The target was the GrdX protein from Clostridia.

Target sequence: MGHPFRCITNNPMLIDRGFTDLEYYETDVLELFRVVFQKVNCGYRLLTHPLTGSIRPDITPYKTVLLSGTAGTIDMESVTLIGKAIRYAEDLYRLRDIPVYKKWGKAAREDFQLIDLSIIERALEVEEMGK

Starting minibinder: SLEYPKSVEGTKESALRLSKRLLKRKGVARLVFGVVMESVRDDVKTFFTEDEQKELYEFLDEVEKEFYRRQ

All structures and outcomes here are computed predictions, not laboratory measurements.

## Trial 1: V28L

The first change, V28L, enlarged a valine in the binder's second helix that rested against the target's Ala107 and Ala108. The variant scored below the starting design, which remained the incumbent. It could not be placed reliably on the target, perhaps because the two alanines left little room for a longer side chain.

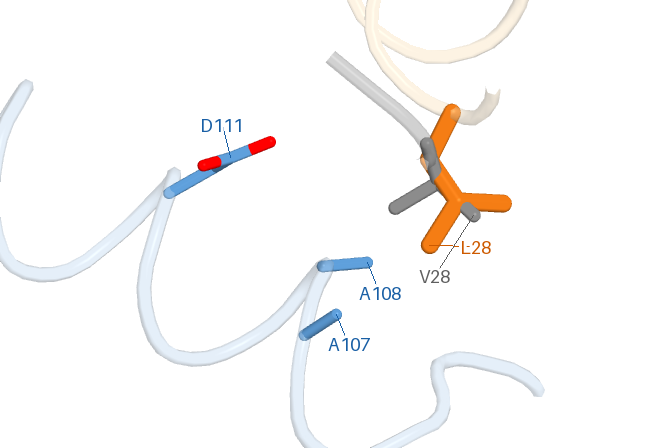
V28L near target Ala107, Ala108 and Asp111, with the old side chain in gray, the new one in orange and target residues in blue. These views use one predicted model apiece and draw its polar contacts as dashes; only those that persist from model to model count as bonds in the text.

## Trial 2: V28S

V28S swapped the same valine, facing the same alanines, for a small polar serine. This was predicted to be severely damaging, and again no dependable pose emerged. Taken with the leucine result, it suggested that the site needed a side chain both nonpolar and compact.

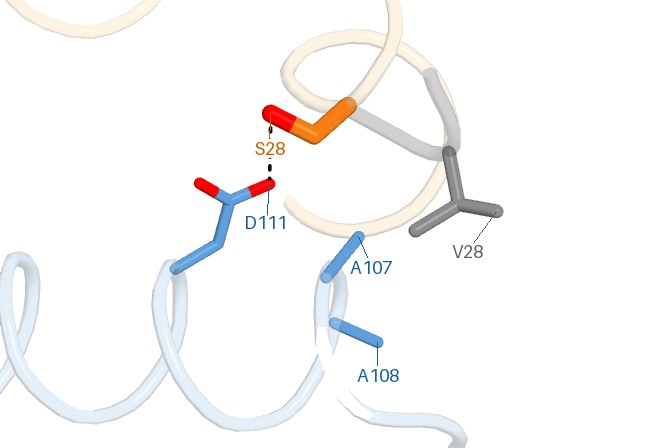
V28S beside target Ala107, Ala108 and Asp111.

## Trial 3: A29L

One position along, A29L replaced an alanine that only grazed the target's Asp111. The design scored far below the incumbent. With no trustworthy pose the cause was uncertain, though leucine may have crowded the aspartate or the binder's own helices.

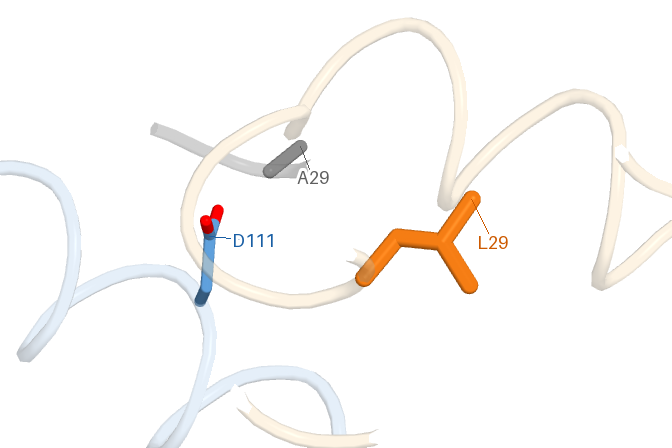
A29L near target Asp111, with the variant overlaid on the earlier design's pose.

## Trial 4: E3L

In the binder's N-terminal loop, E3L removed a glutamate that made only glancing contact with the target's His49. The change was predicted to be advantageous and was carried forward.

Leu3 lay against target Leu47 and Glu127, and its backbone hydrogen-bonded to that of Leu47. Binder Lys6 and Val40 also gained contacts with target His49 and Ser54, respectively. Trading a negative charge for a nonpolar group probably helped the loop settle beside a leucine and an acidic residue.

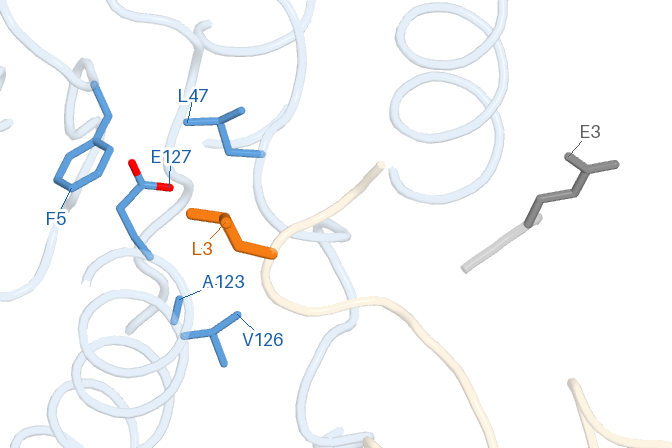
E3L among target Phe5, Leu47 and Glu127, with the old binder overlaid on the new pose.

## Trial 5: E13M and R21K

E13M and R21K both altered the binder's first helix. Glu13 had leaned on target Arg122, while Arg21 had touched target Ser118 and formed a salt bridge with Glu121. Together the changes scored far below the incumbent and left no reliable pose. Losing an acid beside an arginine could have mattered, as could lysine's shorter reach, but the two effects could not be separated.

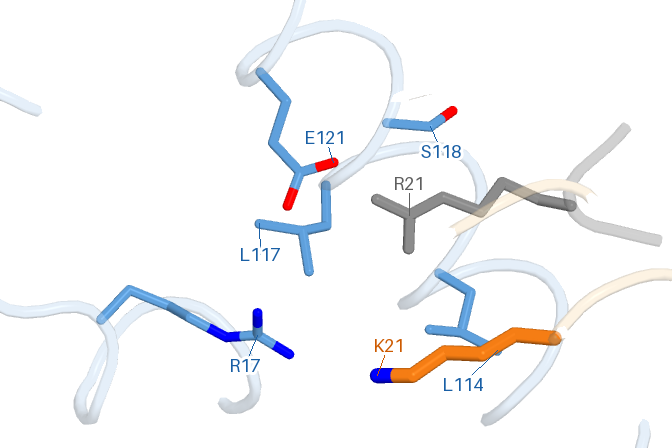
R21K near target Leu114, Ser118 and Glu121, with the variant superimposed on the earlier design's pose.

## Trial 6: K6L and D43I

K6L replaced a loop lysine that touched target His49 and hydrogen-bonded to Ser54 and the backbone of Leu51. D43I replaced a second-helix aspartate that also hydrogen-bonded to target Ser54. The pair scored above the incumbent, and both changes were kept.

Leu6 nestled against target His49 and Leu51, and Ile43 spanned target Ser54, Ile55, Arg56 and Tyr88. Binder Thr46 now reached that tyrosine too. The added nonpolar contact apparently outweighed the lost hydrogen bonds, though neither change could be credited alone. There were costs elsewhere: binder Arg21, Leu22 and Arg25 let go of target Ser118, Ile115 and Glu110, respectively.

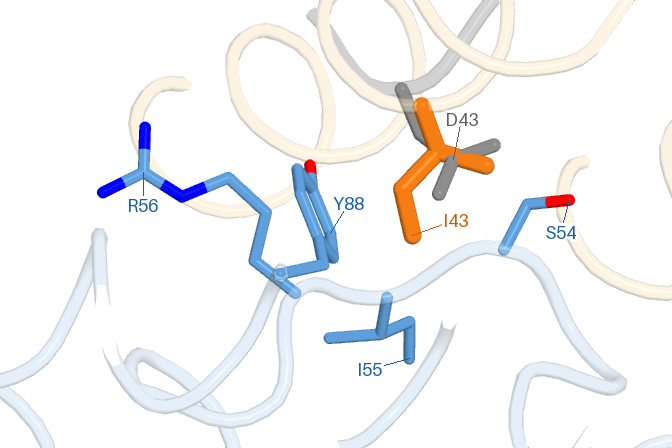
D43I with target Ser54, Ile55, Arg56 and Tyr88.

## Trial 7: R21H and V32I

This trial combined R21H and V32I. By now Arg21 rested on target Leu114, while Val32, in the second helix, met target Trp104, Ala108 and Phe112. The combination was predicted to be tolerated, and the incumbent stayed. His21 hydrogen-bonded to target Asp111 and touched Leu114 and Ile115, whereas Ile32 kept both aromatic partners but lost Ala108. Both changes may have been neutral, or their effects may have cancelled.

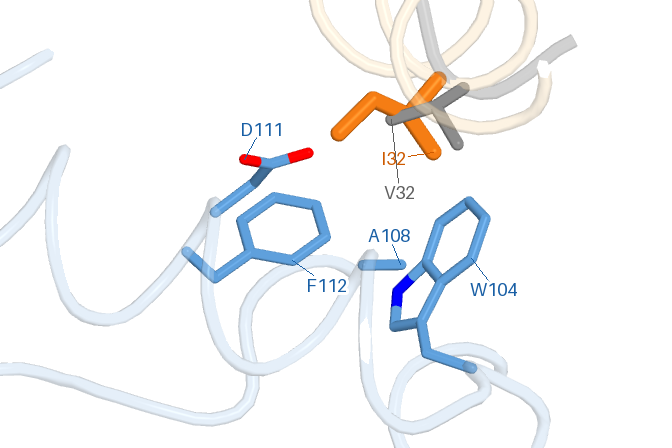
V32I among target Trp104, Ala108, Asp111 and Phe112.

## Trial 8: S39Q

S39Q lengthened a second-helix serine tucked against the target's Arg56 and Ile59. The result fell far below the incumbent. Gln39 retained both neighbors and hydrogen-bonded to Arg56, and binder Tyr4 gained a backbone hydrogen bond with target Thr52. However, binder Val35 lost touch with target Ile59. The larger side chain may have nudged the helix away, at a cost that hydrogen bonds could not repay.

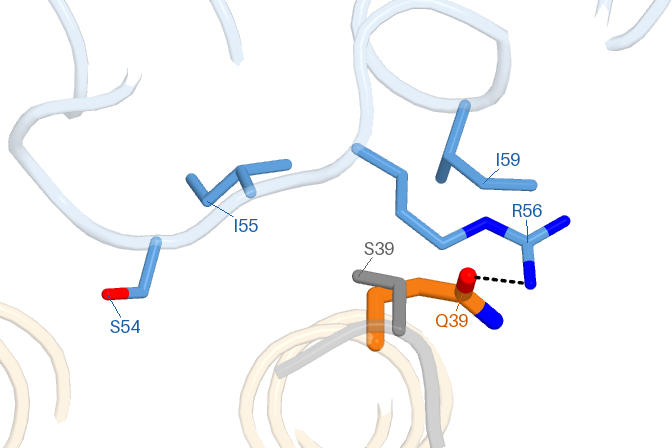
S39Q beside target Ser54, Ile55, Arg56 and Ile59.

## Trial 9: P5S

Back in the N-terminal loop, P5S replaced a proline that just brushed target His49 and Thr52. It was predicted to be damaging. Ser5 still skimmed His49, but binder Tyr4 lost its contact with target Thr48. Proline restricts backbone motion, so it may have served mainly to hold its neighbors in position.

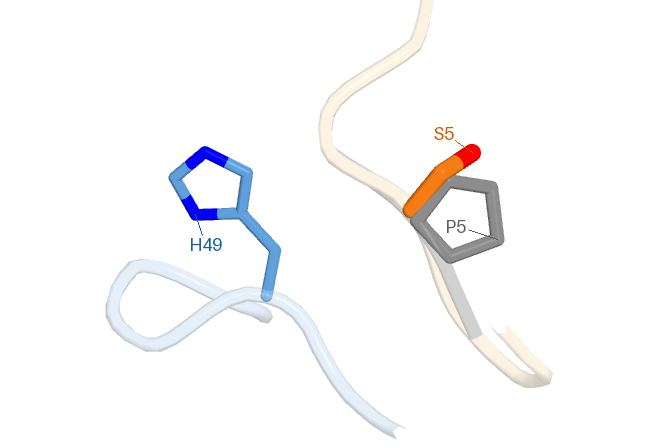
P5S next to target His49.

## Trial 10: R21V

R21V put a short, branched valine in place of the first-helix arginine lying on target Leu114. This design scored far above the incumbent and took its place.

Val21 touched the same leucine, so its own contacts did not explain the gain. Nearby, though, binder Leu22 returned to target Ile115, and binder Arg25 recovered its salt bridge with target Glu110. A compact, uncharged residue plausibly suited Leu114 while giving these neighbors room to settle.

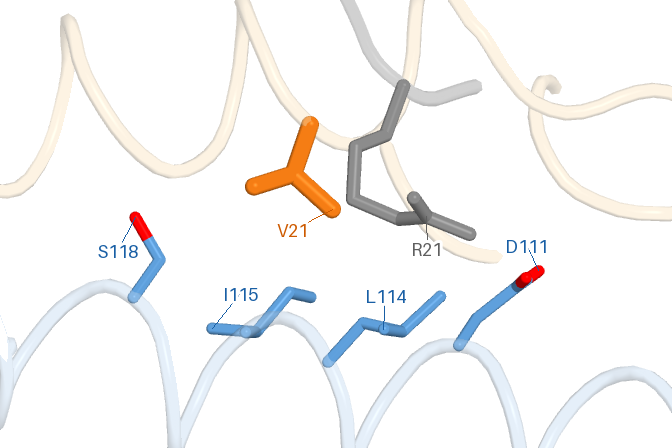
R21V with target Asp111, Leu114, Ile115 and Ser118.

## Trial 11: R17Y

R17Y altered another first-helix arginine. Arg17 hydrogen-bonded to target Ser118, formed a salt bridge with Glu125 and lay against Arg122 despite their like charges. Tyrosine was predicted to be strongly damaging. It touched Ser118 and Arg122 without the polar bonds, while binder Leu6 lost target Leu51 and binder Arg25 lost its bridge to target Glu110. Those distant losses suggested that the rigid ring disturbed how the binder sat.

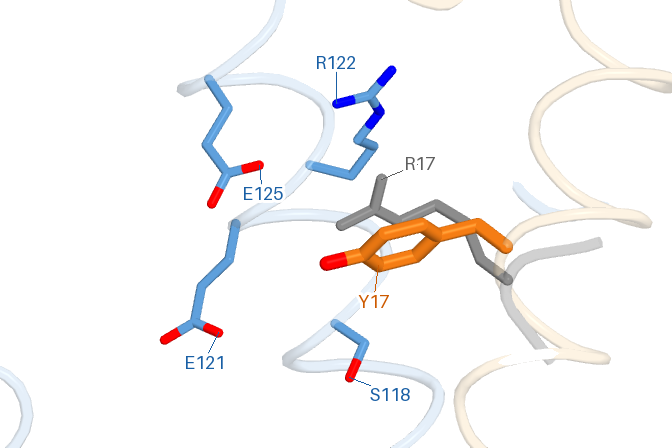
R17Y near target Ser118, Glu121, Arg122 and Glu125.

## Trial 12: S7D and R17I

S7D changed a loop serine with no lasting target contact, and R17I removed the arginine that engaged target Ser118, Arg122 and Glu125. The variant scored about level with the incumbent and was not kept. Asp7 found no steady partner, Ile17 met target Ser118, Ile119 and Arg122, and binder Ser14 gained a hydrogen bond to the backbone of target Gly53. Nonpolar contact and reduced charge repulsion may have offset the missing salt bridge.

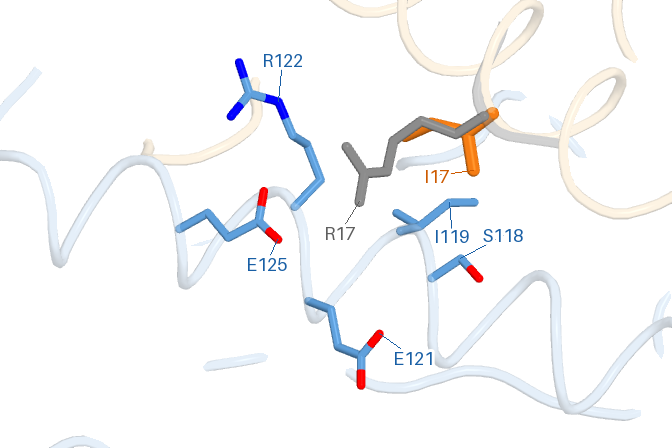
R17I beside target Ser118, Ile119, Arg122 and Glu125.

## Trial 13: E13D and R17V

E13D shortened the glutamate paired with target Arg122, while R17V again replaced the arginine bonded to target Ser118 and Glu125. Predicted to be tolerated, the pair left the incumbent in place. Asp13 preserved the salt bridge, and Val17 touched Ser118 and Arg122. Binder Thr11 lost its hydrogen bond to target Ser54, and binder Arg25 its packing against target Asp111. Keeping the acid at 13 and avoiding a ring at 17 may have been enough.

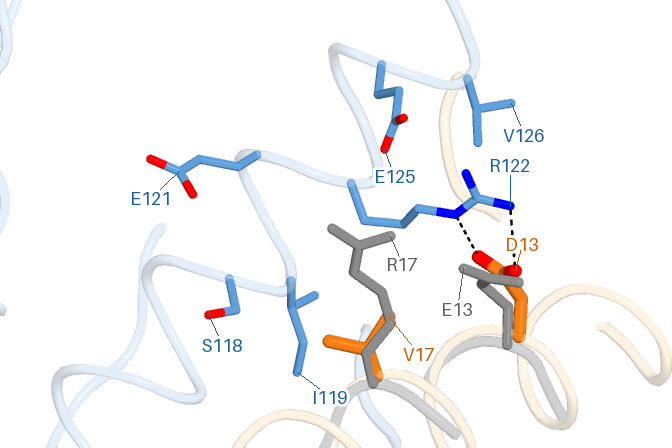
R17V and E13D with target Ser118, Ile119, Arg122 and Glu125.

## Trial 14: T46V

T46V exchanged a hydroxyl for a methyl on a second-helix residue touching target Tyr88. The design scored much like the incumbent, which was retained. Val46 made the same contact, suggesting that shape mattered more here than polarity.

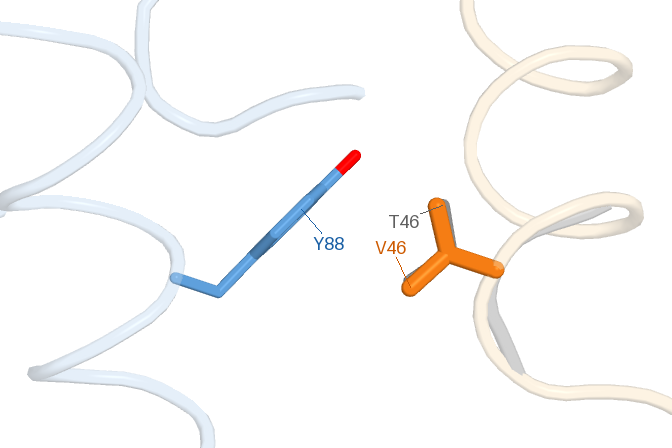
T46V against target Tyr88.

## Trial 15: R17I

R17I now appeared alone, replacing the arginine that contacted target Ser118, Arg122 and Glu125. It was predicted to be tolerated but was not carried forward. Ile17 again lay against target Ser118, Ile119 and Arg122, while binder Tyr4 and Arg25 lost contact with target Ile119 and Leu114, respectively. Arginine's polar bonds thus looked replaceable, pointing to bulk or shape as the likelier problem with tyrosine.

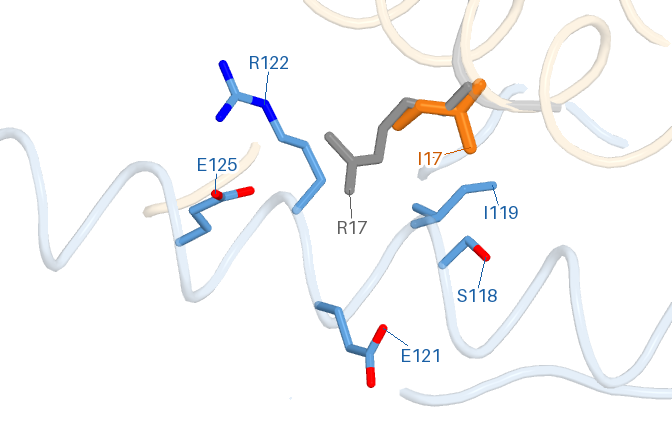
R17I near target Ser118, Ile119, Glu121, Arg122 and Glu125.

## Trial 16: S14E

S14E placed a longer, charged side chain where a first-helix serine touched target Gly53. The variant scored on a par with the incumbent and did not replace it. Glu14 reached target Thr52, Gly53 and Ile119 and hydrogen-bonded to the Gly53 backbone. Binder Leu2 and Tyr4 picked up target Leu81 and Val126, respectively, but Tyr4 left target Ile119 and Arg122, and binder Leu6 left target Leu51. The gains and losses seem to have balanced.

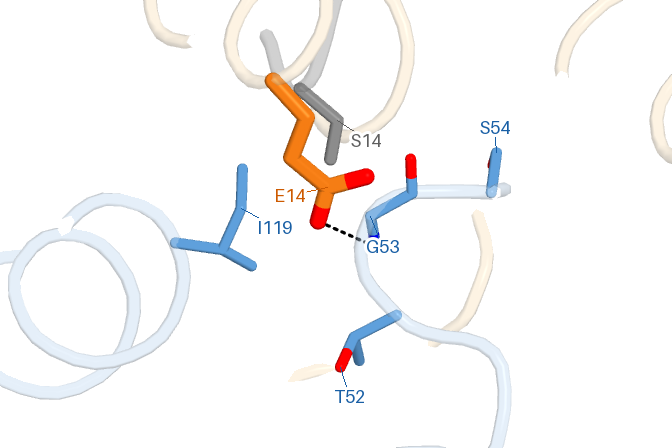
S14E among target Thr52, Gly53, Ser54 and Ile119.

## What the predictions favor

The best design came from trial 10. It carried E3L, K6L, R21V and D43I, scored far above the start and had a confidently predicted interface.

Final sequence: SLLYPLSVEGTKESALRLSKVLLKRKGVARLVFGVVMESVRDIVKTFFTEDEQKELYEFLDEVEKEFYRRQ

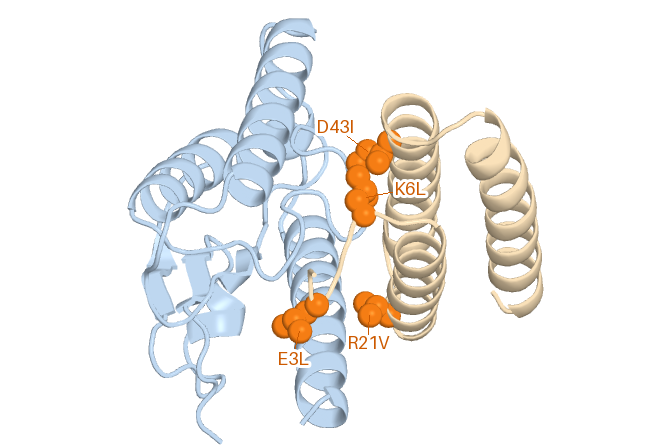
The whole final complex, with the target in pale blue, the binder in pale orange and side chains that differ from the start as orange spheres.

The predictions favor a binder that meets GrdX with a loop and two helices. In the loop, Leu3 and Tyr4 make backbone hydrogen bonds with target Leu47 and His49, with Pro5 probably holding the shape. Leucine at 6 is favored jointly with isoleucine at 43, the pair covering the target around Leu51, Ile55 and Tyr88.

Along the first helix, position 21 is best served by a compact nonpolar residue against target Leu114, while binder Leu18 and Leu22 cover target Ile115. Salt bridges flank this patch, from an acid at binder position 13 to target Arg122 and from binder Arg25 to target Glu110 and Asp111. Position 17 accepts arginine or isoleucine, as well as valine alongside E13D, and positions 14 and 46 allow some variation.

On the second helix, valines at 28, 32, 35 and 36 join Leu31 in covering the target's nonpolar surface around Trp104, Ala108 and Phe112, and a small serine fits at 39. The predictions argue against extra bulk at binder positions 28, 29 and 39, serine at 5 or 28, tyrosine at 17, and the combination of E13M with R21K.